# A nanobody interface with the methionine sulfoxide reductase MsrB

Target, peptide methionine sulfoxide reductase MsrB: MSRDEPRFDPERDEEWRSRLTPLQYHVTREGGTERPGTGSLNMEDRDGDYFCICCGNLLFTSQMKYDSGCGWPAFHTEHPEAGIRRLEDTSHGMVRVEVRCKDCDAHLGHVFDDGPLSLGGERYCINSASLDFVPEASQ

Starting nanobody: QVQLVESGGGLVRTGGSLRLSCAASGSTSGYLFTKWYRQAPGLQREWIATIGLEGPNLYASSVEGRFTGSRENEETVYLYLNNLEPEDTAVYYCEVYDRSDRKTYWGQGTQVTVSS

Here is the predicted structure of the unmutated complex.
């Protein structure tokens, strides 16, 4: 019998509240969404890598990021080892596909099938607050 | 060309301690994060710790306060396992991210067995 949903763990929640900013907690642990255009990584165009803010799982590289014009960081694919989980989301009266980190179950955002066809046709629409960006030439 | 070896596992009694090491070589740009996972028989591999180059280490709640990581250098990381319980019995793996080829690499694992 497979267990597809993580169990509620109050100890994990307390630790997340102490380590994350209120916005990071709201997004990653409560499933919130940043206001469009407000995320710190929207215009990030340096070479580097994007990790889960909660657990450090490698999610995307800068080569996967593109300007979709949608108000949030957009990626056309995930890193091959990211293992991002996909879940049906029927909130707000529509069906979307939520994406979560495989290791810590952090909410990241949603994936849509309106991305550039030349790049595979998908668009990962990801909250900046769920990501830790590390530039390639770390200072 | 990345070569990665975990070591330090063994048999210990409940309440005991071990030091695991993860030694990785072969990168021209270094390894940004070293992650630790474990896999108990019949279960999925579980993330337990992330040891960064800079900044604080990250831990799963199941090991917070008992396990502590440290980095000796870009290639070698330790994970100190304290106050071990039988539930900690698993094969422990490290994973490194090599920025030079943008790939992750895994070791063969080291067995930790905690007896009553």

The site on MsrB combined a hydrophobic patch (F51, L58 and V134), acidic residues (D49, E81 and E136), loops carrying C55 and D103, and a helix running through R12 and R19. The binder's CDR1 and CDR3 covered the patch, CDR3 met the acids, and CDR2 and the framework reached the loops and helix. Numbering is sequential along each chain rather than by an antibody scheme.

All structures and outcomes here were computed, and none has been tested experimentally. Each mutant was built from and compared with the best design so far, called the incumbent. Swaps always refer to binder residues.

## The hydrophobic patch and neighbouring loops

The first mutant combined L32Y and Y97G, and predicted binding fell sharply. Binder L32 had rested against target F51 and V134, while binder Y97 had lain across target D49, F51 and L58 and hydrogen-bonded to D49. The mutant could not be placed reliably. Glycine probably left a gap over the patch, and the bulkier tyrosine may have crowded it.

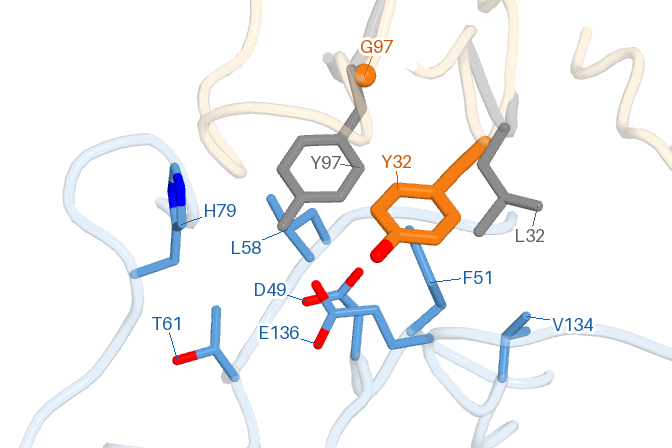
Y97G and L32Y are laid onto the earlier pose near target D49, F51 and V134, with old side chains gray, new ones orange and target residues blue. Only one of the repeated predictions is pictured each time, with dashes for its possible hydrogen bonds; the discussion ignores those that don't recur across predictions.

The F33W and T50Y swaps hurt predicted binding badly. Binder F33 had touched target F51, and binder T50 had hydrogen-bonded to the backbone of target C55. Both replacements were larger and may not have fitted, although no dependable pose emerged to show this.

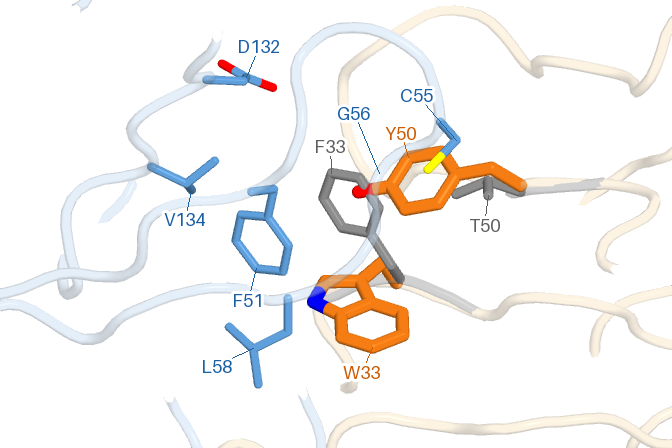
F33W and T50Y are overlaid on the earlier pose beside target F51, C55 and G56.

Carrying K35E and Y59E, the binder was expected to fall far short of the incumbent. Binder K35 had formed a salt bridge with target D103 and a hydrogen bond with target N57, whereas binder Y59 had only grazed target R19. The new arrangement was uncertain, but a glutamate facing D103 would plausibly turn attraction into repulsion.

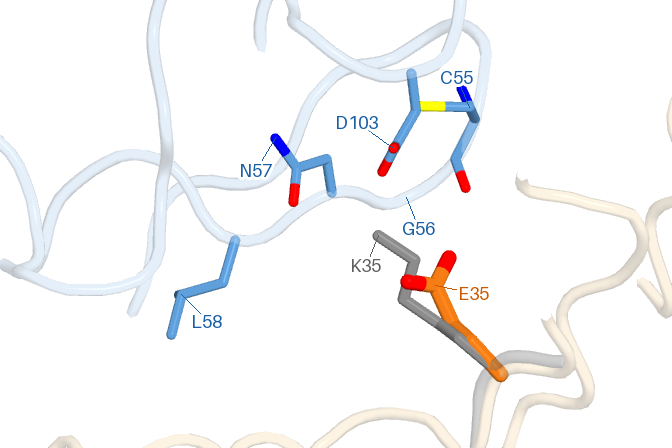
K35E is overlaid on the earlier pose near target G56, N57 and D103.

## CDR3 and the acidic edge of the patch

With Y97H and R99V, the modelled binder held the target far less firmly. Binder R99 had made a salt bridge with target D49 and hydrogen bonds to the backbone of target V134 and P135. A valine side chain can do neither, and histidine offers less hydrophobic surface than tyrosine. Either loss could explain why no convincing complex formed.

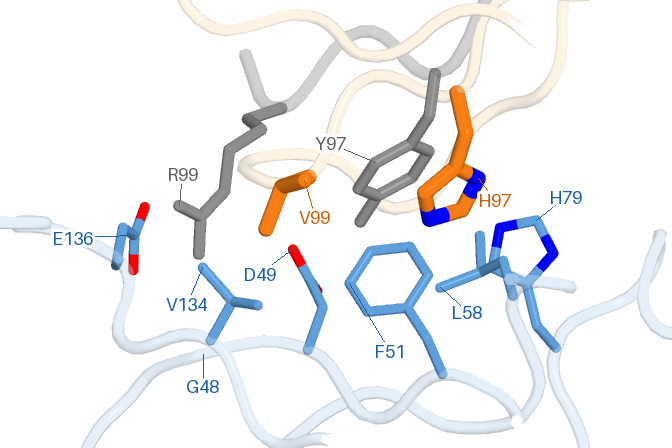
R99V and Y97H are overlaid on the earlier pose by target D49, F51 and V134.

Predicted binding after F33D and Y97I was greatly reduced. The swaps removed both binder rings that had met target F51, and the mutant's position was unresolved. Burying aspartate against a hydrophobic surface is costly, and branched isoleucine may have been a poor substitute for a flat ring.

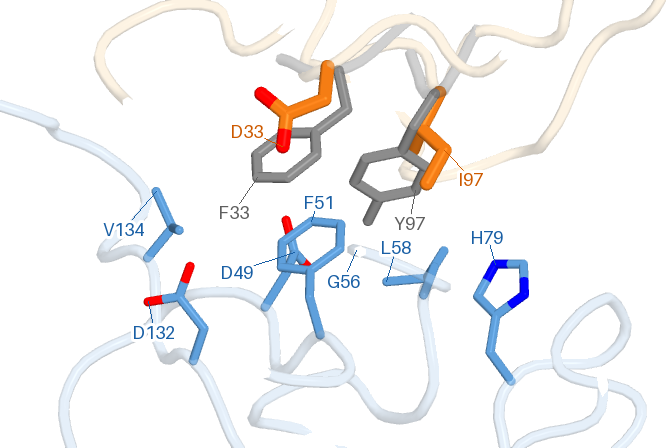
Y97I and F33D are overlaid on the earlier pose around target F51 and L58.

The L32D and R99Q pair severely weakened computed binding. No trustworthy pose remained. Aspartate put a charge where binder L32 had covered target F51 and V134, and glutamine removed the charge that had paired with target D49. Both made the binder more negative, which probably suited this acidic region poorly.

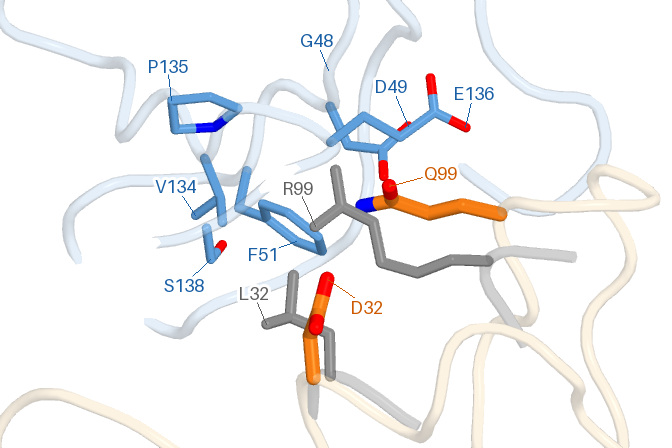
R99Q and L32D are overlaid on the earlier pose near target D49, F51 and V134.

A mutant with Y97V and R102H was predicted to underperform the incumbent. Binder V97 still reached target L58 but lost the tyrosine's contacts with D49 and F51. Binder H102 kept a backbone hydrogen bond to target H79, gained a hydrogen bond to D49 and touched T61, but gave up arginine's hydrogen bond to Q63 and salt bridge with E136. Elsewhere, binder K35 lost its bond to target N57, and binder E64 parted from target E15. The new contacts apparently did not repay the losses.

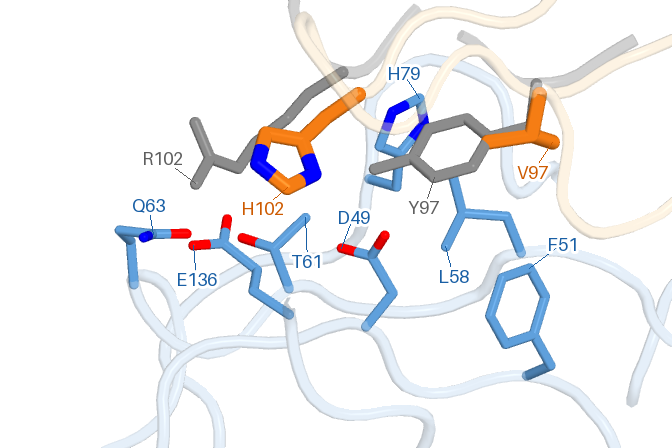
R102H and Y97V are shown with target D49, L58, T61, H79 and E136.

## CDR2 and the target helix

With T34V and L58V, the binder was predicted to hold the target much more firmly, and this mutant became the incumbent. Binder position 34 had no steady target contact before or after. Binder L58 had leaned on target R19 and C55, whereas the shorter valine met W16 and R19, both in the helix. Binder R99 also stopped resting against target E136. Valine may have fitted the helix better, or V34 may have steadied the nanobody's own fold, but the two effects were not separated.

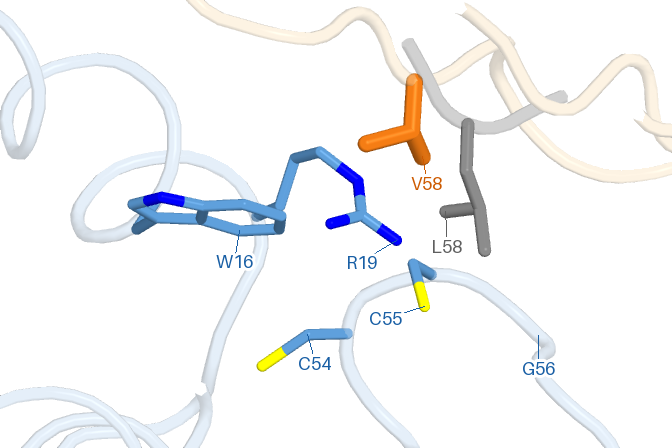
L58V is shown beside target W16, R19 and C55.

## The charged contacts and outer loop positions

Predicted binding after R99Y and T104K dropped steeply. Binder R99 had still been paired with target D49, and binder T104 had touched target E81. Lysine might seem a good partner for that glutamate, but the mutant found no reliable placement. Any benefit may have been outweighed by losing the arginine's salt bridge.

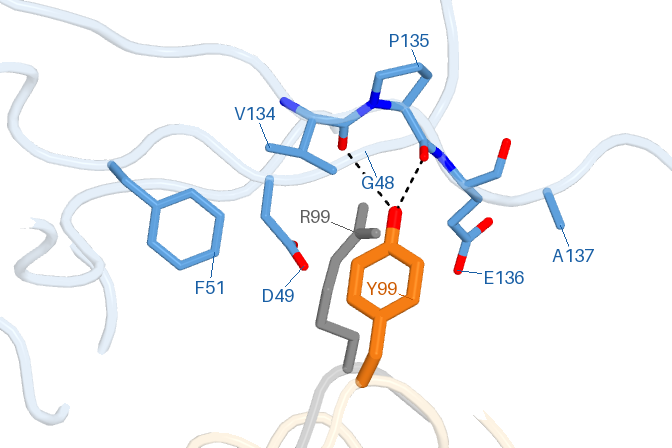
R99Y is shown with target D49, V134, P135 and E136.

The S29F and G52R swaps helped predicted binding, and both joined V34 and V58 in the new incumbent. Neither position touched the target steadily before or after, so direct contacts did not explain the gain. An effect on loop shape or overall charge was possible.

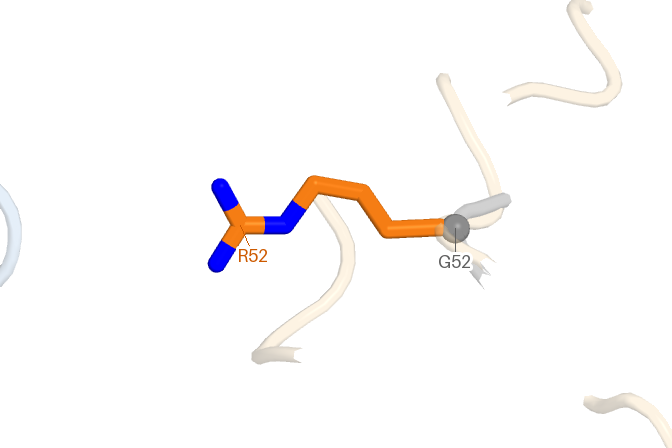
G52R is shown with no target residue close enough to be drawn.

With K35Q and T104V included, the binder was expected to trail the incumbent by a wide margin. In the incumbent, binder K35 formed its salt bridge with target D103, and binder T104 hydrogen-bonded to target E81. Glutamine lacks the charge and valine lacks the hydroxyl, so both acids probably lost a partner, though the mutant's pose was uncertain.

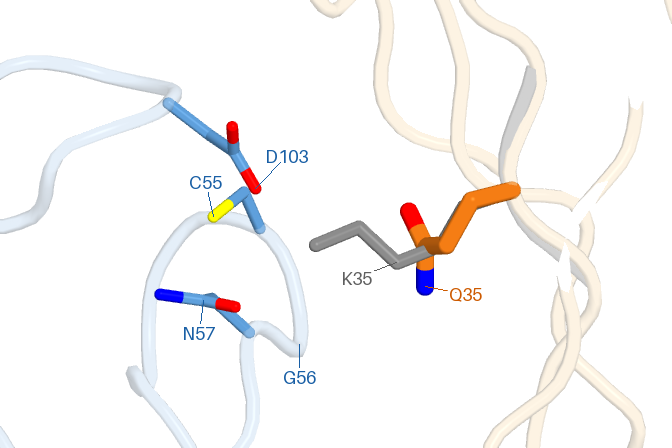
K35Q is overlaid on the earlier pose near target C55, N57 and D103.

With N57D and Y97M, the modelled hold on the target was far weaker. Binder N57 had only brushed target R19, while binder Y97 had covered target D49, F51 and L58. No clear binding mode emerged. Flexible methionine may have failed to replace the ring, in keeping with the other mutants at position 97, but a cost from the new aspartate could not be excluded.

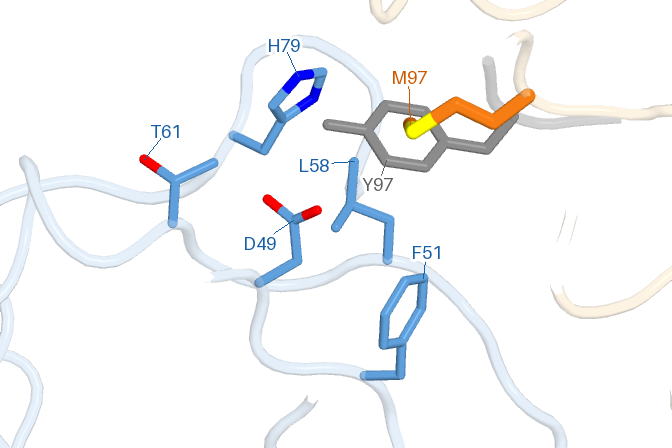
Y97M is overlaid on the earlier pose against target D49, F51 and L58.

Predicted binding after T28S and K103R was essentially unchanged, so the incumbent stayed. Both swaps were conservative, and neither binder position had a lasting target contact in either design. Binder Y97 gained a contact with target H79, without evident benefit.

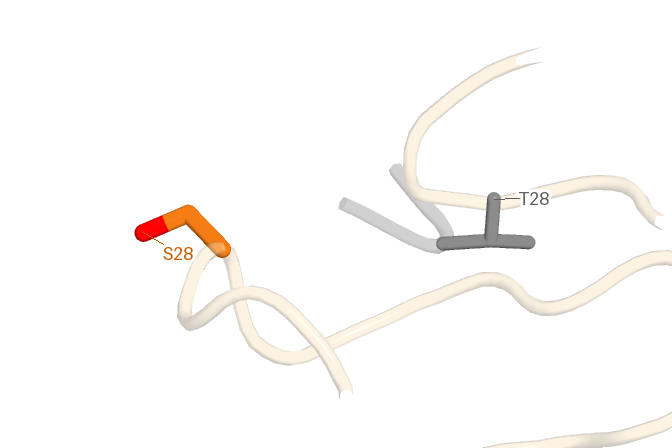
T28S is shown with the old binder laid onto the new pose and no target residue near enough to draw.

The T50I and R99Y swaps were very damaging to computed binding. Isoleucine lacks the hydroxyl through which binder T50 had bonded to the backbone of target C55, and tyrosine could not reproduce the salt bridge from binder R99 to target D49. The complex was poorly defined, and either swap might have been responsible.

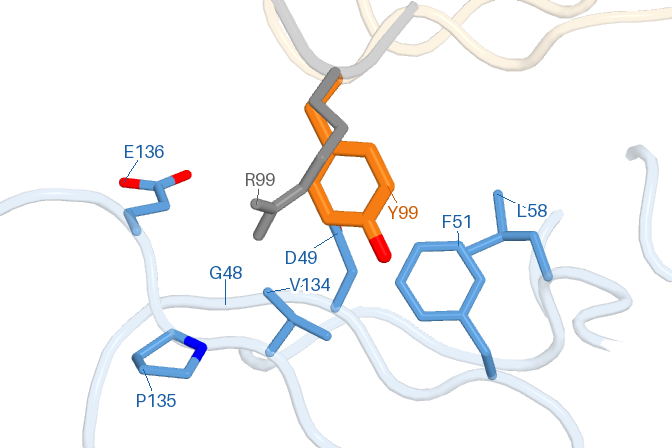
R99Y is overlaid on the earlier pose near target D49, F51 and V134.

Bearing R99G and R102N, the binder was predicted to perform far below the incumbent. The two arginines had formed salt bridges with target D49 and E136, respectively. No credible pose was found without them, which suggested that CDR3 relied on positive charge here, although glycine may also have loosened the loop.

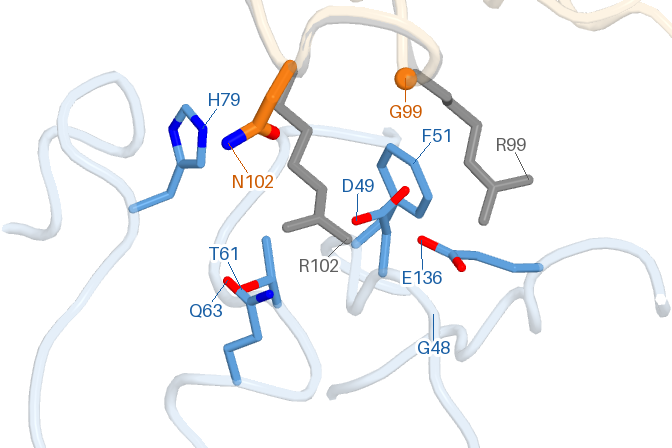
R99G and R102N are overlaid on the earlier pose near target D49, H79 and E136.

## The interface as a whole

The best design carried S29F, T34V, G52R and L58V. It was predicted to bind far better than the starting nanobody, and its interface was modelled with confidence.

Final nanobody: QVQLVESGGGLVRTGGSLRLSCAASGSTFGYLFVKWYRQAPGLQREWIATIRLEGPNVYASSVEGRFTGSRENEETVYLYLNNLEPEDTAVYYCEVYDRSDRKTYWGQGTQVTVSS

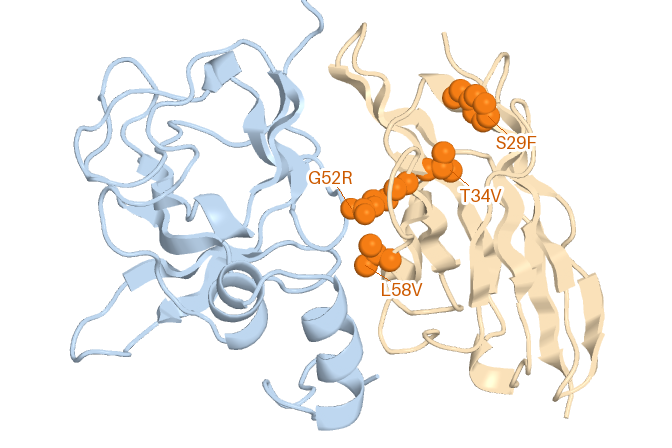
The whole final complex is shown with the target pale blue, the binder pale orange and the side chains that differ from the start as orange spheres.

The predictions favored a hydrophobic centre flanked by partners for the target's acids. Binder L32, F33 and Y97 supplied aliphatic and aromatic surface around target F51. Positive side chains at binder K35, R99 and R102 paired with target D103, D49 and E136, respectively. Small hydroxyl-bearing residues at binder T50 and T104 bonded to the target's C55 backbone and to E81. Binder Y37 and W47 also met the target's D103 loop, but were never varied.

Because swaps always came in pairs, the needs of individual positions remained inferences. The favored designs kept the central contacts, placed a compact valine at binder position 58 against target W16, and carried V34, F29 and R52 outside the steady contacts. The changes to avoid, by these predictions, were stripping rings from the hydrophobic centre, adding acids or extra bulk to it, and removing the positive charges and hydroxyls around it.